The site on this HIT family protein from Hyphomicrobiales poses a mixed chemical problem. It consists mostly of loops, with greasy methionines, isoleucines and prolines scattered among charged side chains, so an antibody has to cover the nonpolar patches without stranding the charges next door.

Target sequence: MQLTDAYDPQNIFARILRDEMPSIRVYEDEMTLAFMDIMPQTPGHVLVIPRAASTNFLTISPEDAAAVMSTAHKLAPAVQHAMQAPGFMVAQLNGSAAGQTVPHYHMHIIPRHEGLEMLGHGTQMADMDELAEIAKRIRAALT

Starting antibody Fv: VH: EVQLVESGGGLVQPGGSLRLSCAASGFNVKYDLIHWVRQAPGKGLEWVGLILPALGLTIYDPKFQDRATISADNSKNTAYLQMNSLRAEDTAVYYCAREYKGNMDYWGQGTLVTVSS VL: DIQMTQSPSSLSASVGDRVTITCRASRDIEKYLNWYQQKPGKAPKVLIYYTNKLAEGVPSRFSGSGSGTDYTLTISSLQPEDFATYYCLQNYLFKFTFGQGTKVEIK

Every structure and outcome here was computed, and none rests on a binding measurement. Antibody residues carry H: or L: for the heavy or light chain, numbered sequentially along each, and target residues have no prefix. Each mutant was made from, and compared with, the current lead, initially the starting Fv.

The first mutant was H:D32E/H:I59Y. H:D32 in CDR-H1 formed a salt bridge with R15, and H:I59 in CDR-H2 rested against M125. It was predicted to bind more weakly, and its pose was uncertain. Glutamate keeps the charge but reaches farther, and tyrosine adds bulk, so either may have spoiled the fit.

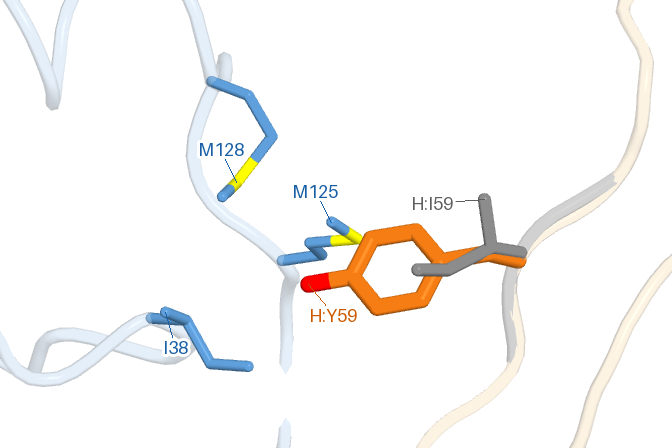
H:I59Y near I38, M125 and M128, overlaid on the earlier pose, with the old side chain gray, the new one orange and the target blue. Each close-up shows one of several predicted models, with close polar atoms joined by dashes; the description keeps to bonds found in a majority of the models.

H:L52P/L:L93I replaced a CDR-H2 leucine touching I12 and a CDR-L3 leucine touching I24 and A132. The prediction was weaker binding, with no reliable placement. Proline restricts the backbone and isoleucine branches close to it, so either could have distorted its loop.

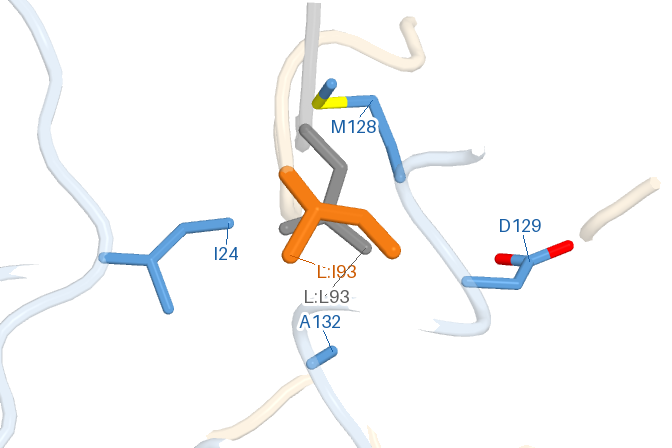
L:L93I beside I24, M128, D129 and A132.

H:Y31E/H:A54W changed residues on the fringe: H:Y31 grazed D8, Q10 and R15, and H:A54 brushed I12. This mutant was predicted to bind more weakly and found no clear orientation. The glutamate may have been repelled by D8, or the tryptophan may have lacked room.

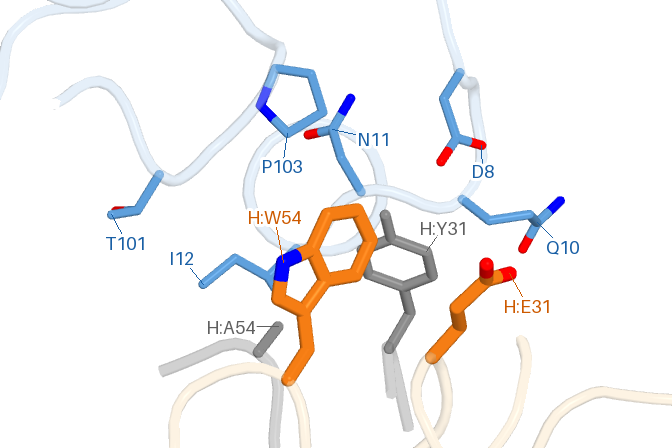
H:Y31E/H:A54W with D8, Q10, N11, I12, T101 and P103.

In H:I59Y/H:Y100Q, the isoleucine on M125 was replaced along with a CDR-H3 tyrosine that lay against R15 and E20 and hydrogen-bonded to the latter. Predicted binding weakened, and the complex could not be modelled with confidence. Glutamine can hydrogen-bond but lacks a ring's broad face, though H:I59Y could equally have been responsible.

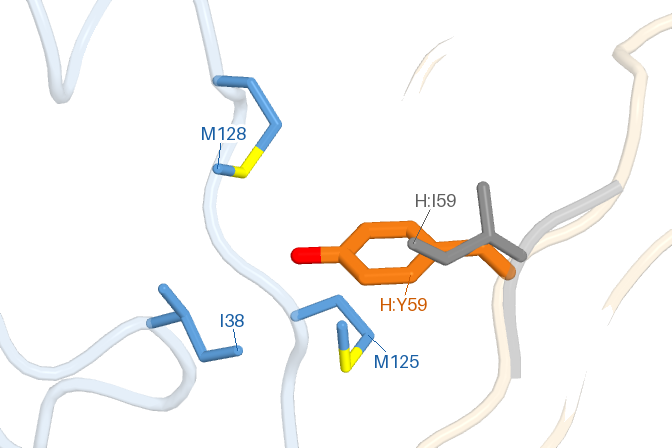
H:I59Y next to I38, M125 and M128.

L:F94W enlarged a CDR-L3 ring nestled among P22, I38, M125 and M128. Alone, it was predicted to bind more weakly, leaving the pose in doubt. That nonpolar patch probably could not accommodate the larger indole.

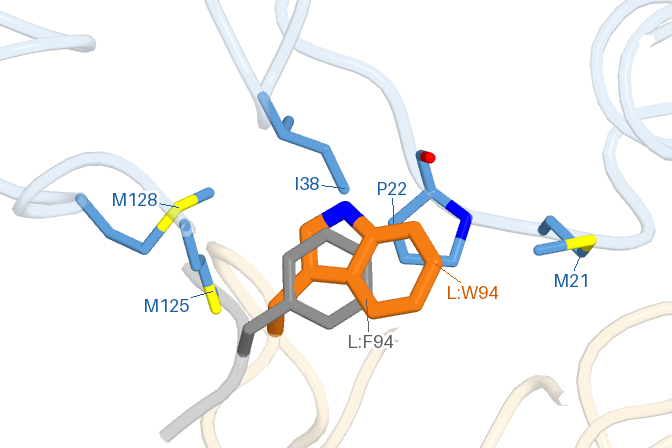
L:F94W among M21, P22, I38, M125 and M128.

H:L33M/L:L93V altered the leucine contacting M21 and the one contacting I24 and A132. The pair was predicted to bind more weakly, without a trustworthy pose. Both edits preserved hydrophobicity, which suggests that shape mattered at one or both sites.

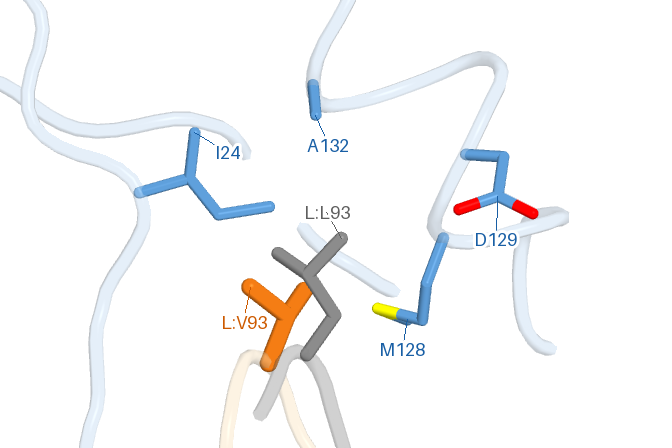
L:L93V near I24, M128, D129 and A132.

L:L93I/L:F94I edited the CDR-L3 neighbors that together covered P22, I24, I38, M125, M128 and A132. Weaker binding was predicted, and the arrangement of the complex was unclear. Adjacent beta-branched residues may have suited this loop poorly.

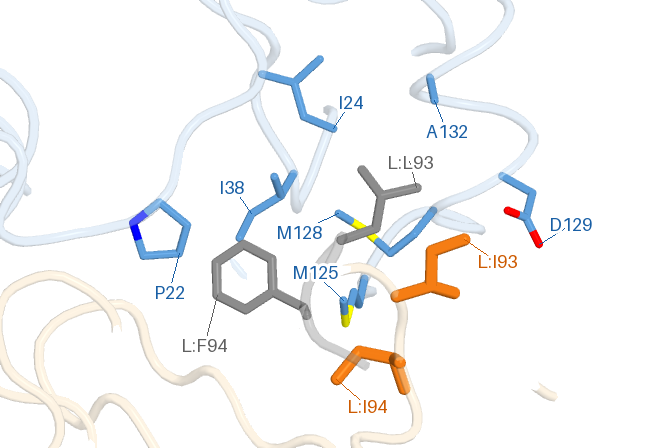
L:L93I/L:F94I overlaid on the earlier pose, with P22, I24, I38, M125, M128, D129 and A132.

H:Y100M/L:L93E removed the ring lying on R15 and E20 and put an acid where leucine met I24 and A132. It too was predicted to bind more weakly, with no dependable pose. A carboxylate on a greasy patch near D129 is a plausible liability, as is the lost ring.

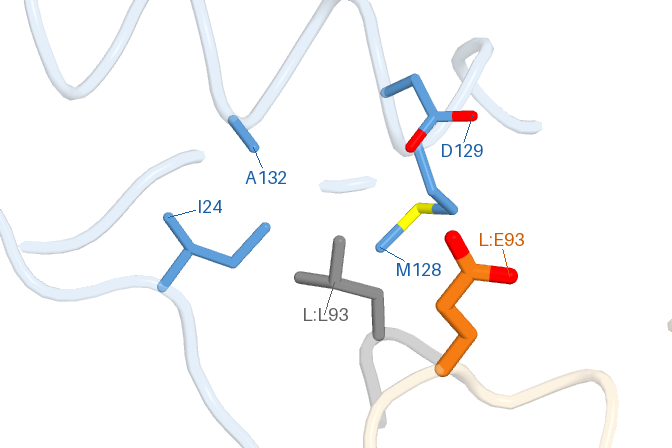
L:L93E overlaid on the earlier pose, near I24, M128, D129 and A132.

H:Y100F/H:M104F took the hydroxyl off the tyrosine at R15 and E20 and enlarged a CDR-H3 methionine that had no lasting target contact. This mutant was predicted to bind far more tightly and became the current lead. H:F100 still lay against E20, without the hydrogen bond, while H:F104 stayed off the target. H:L33 gained P22 and H:L52 gained M21, suggesting that the heavy chain had settled more snugly, though this mutant could not apportion the credit.

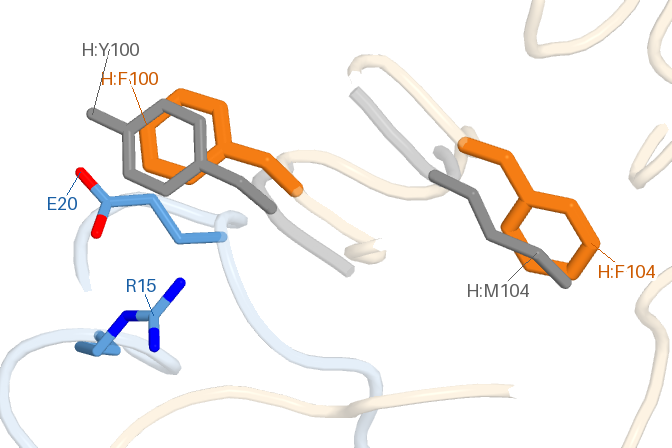
H:Y100F/H:M104F with R15 and E20.

H:K30F replaced a CDR-H1 lysine that made no persistent contact with the target. Predicted binding tightened, and the edit was kept. The phenylalanine made no such contact either, so the contacts do not explain the gain.

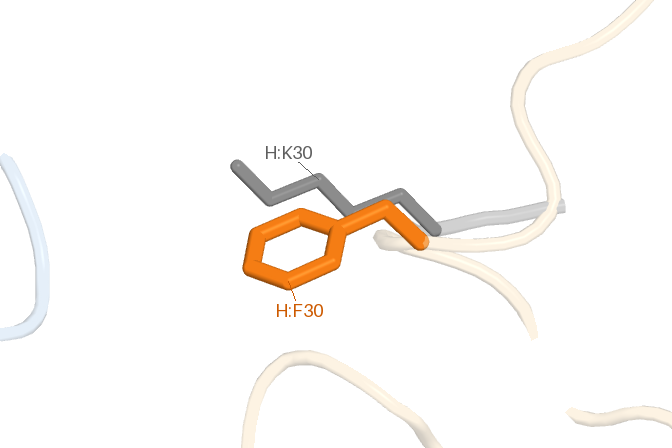
H:K30F, with no target residue close enough to draw.

H:F100Y restored the hydroxyl to the ring resting on E20. The reversion was predicted to bind more weakly. The tyrosine touched E20 without recovering its hydrogen bond, although H:Y31 gained a backbone hydrogen bond to R15. In this background phenylalanine was preferred, perhaps because the hydroxyl gave up water for little return.

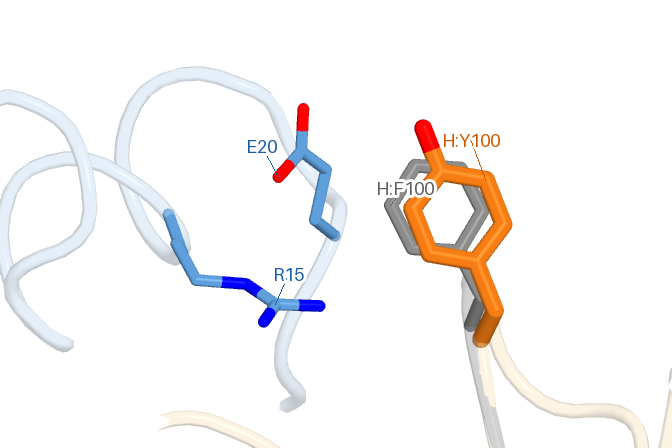
H:F100Y beside R15 and E20.

H:E99S/L:K95Y changed a CDR-H3 glutamate that skimmed P22 and a CDR-L3 lysine salt-bridged to D129. The mutant was predicted to bind far more weakly. The serine fell out of contact, and the tyrosine leaned on M128 instead of pairing with D129. H:K101 lost its backbone hydrogen bond with E20, and L:F94 lost M125. Gains from H:Y31 to R15 and H:L57 to I38 apparently could not compensate.

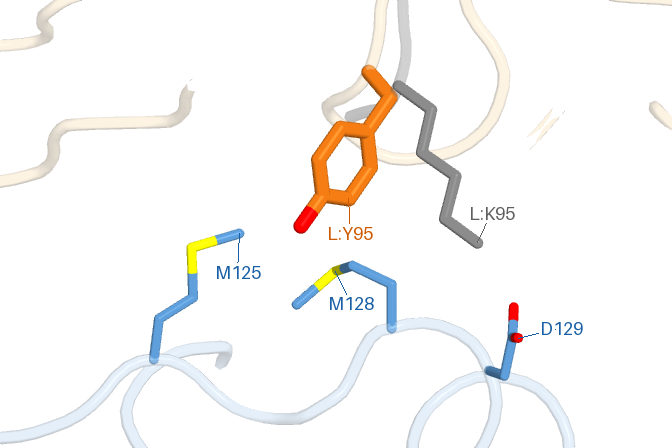
L:K95Y with M125, M128 and D129.

H:G102H/L:F94M gave a side chain to a CDR-H3 glycine with no regular target contact and replaced the ring among P22, I38, M125 and M128. Tighter binding was predicted, making this the current lead. H:H102 hydrogen-bonded to D19, L:M94 kept P22 and M125, and L:L93 gained contact with D129. The new polar bond, the flexibility of methionine or both may have helped.

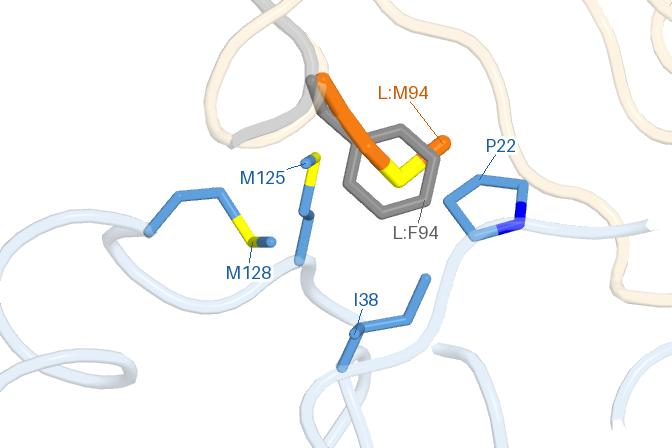
L:F94M among P22, I38, M125 and M128.

Next came H:Y31K/L:L93F. By now H:Y31 lay along D8, Q10, N11 and I12, hydrogen-bonding to D8 and, through a backbone bond, to R15, while L:L93 touched M128, D129 and A132. The pair was predicted to bind far more weakly. The lysine formed a salt bridge with D8 and kept the R15 bond, but the ring's broad contact vanished. L:F93 touched I24 instead of the leucine's partners, and H:A54 lost I12. The added charge pair probably could not repay so much lost packing.

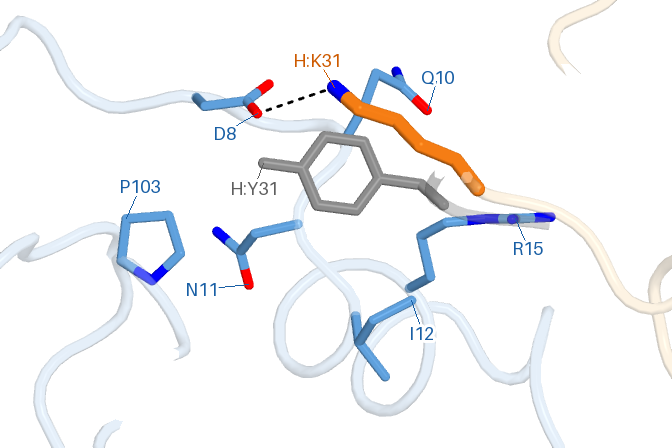
H:Y31K with D8, Q10, N11, I12, R15 and P103.

L:K95Q neutralized the lysine paired with D129. The result was a prediction of weaker binding. Glutamine only grazed D129, and since the edit came alone, it pointed to the value of that salt bridge.

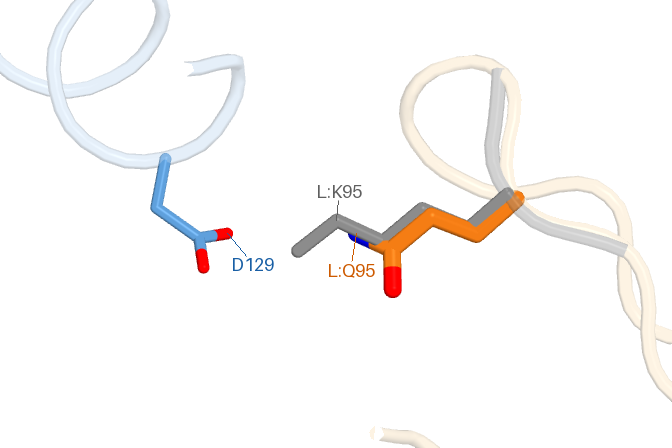
L:K95Q facing D129.

H:A54L/L:L93D enlarged the alanine touching I12 and acidified the leucine on M128, D129 and A132. This mutant was predicted to bind far more weakly, and no credible pose emerged. Repulsion from D129 or crowding at I12 could each have contributed.

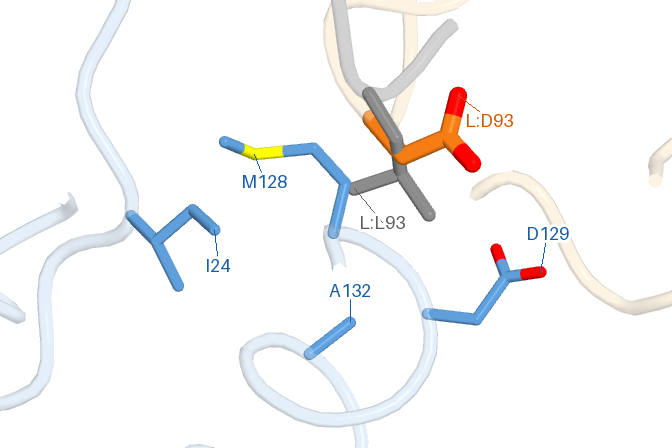
L:L93D near I24, M128, D129 and A132.

The best design overall carried H:K30F/H:Y100F/H:G102H/H:M104F/L:F94M. It was predicted to bind far more tightly than the starting Fv, with a confidently modelled interface.

Final sequence: VH: EVQLVESGGGLVQPGGSLRLSCAASGFNVFYDLIHWVRQAPGKGLEWVGLILPALGLTIYDPKFQDRATISADNSKNTAYLQMNSLRAEDTAVYYCAREFKHNFDYWGQGTLVTVSS VL: DIQMTQSPSSLSASVGDRVTITCRASRDIEKYLNWYQQKPGKAPKVLIYYTNKLAEGVPSRFSGSGSGTDYTLTISSLQPEDFATYYCLQNYLMKFTFGQGTKVEIK

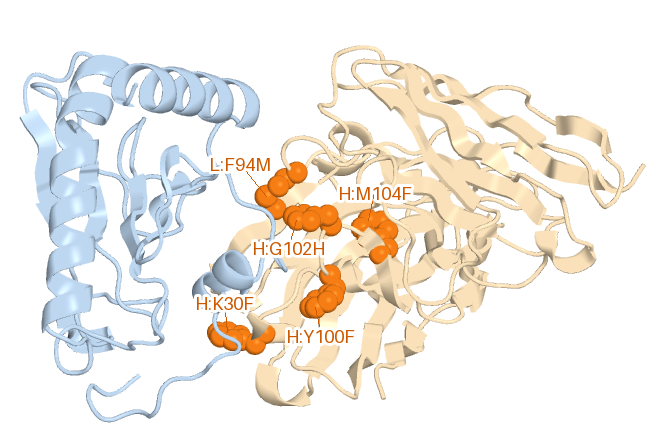
The final complex, with the target pale blue, the antibody pale orange and the changed side chains as orange spheres.

The predictions favor a nonpolar center with well-matched polar partners around it. H:L33, H:L52, H:A54, H:L57 and H:I59 covered I12, M21, P22, M39 and M125 with aliphatic side chains, joined by L:M94 on P22 and M125 and L:L93 on M128 and A132. Rings suited the edge: tyrosine at H:31 along D8 to I12, and phenylalanine rather than tyrosine at H:100 against R15 and E20. The charges were met by H:D32 at R15, L:R27 and L:K95 at D129, H:H102 at D19 and the H:K101 backbone at E20. Phenylalanines at H:30 and H:104 belonged to the favored design without steadily touching the target.

The clearest things to avoid, on these predictions, are tryptophan at L:94 and losing the positive charge at L:95. Replacing L:L93, especially with an acid, and adding bulk at H:54 or H:59 also look unfavorable, though those edits were only ever tried in pairs.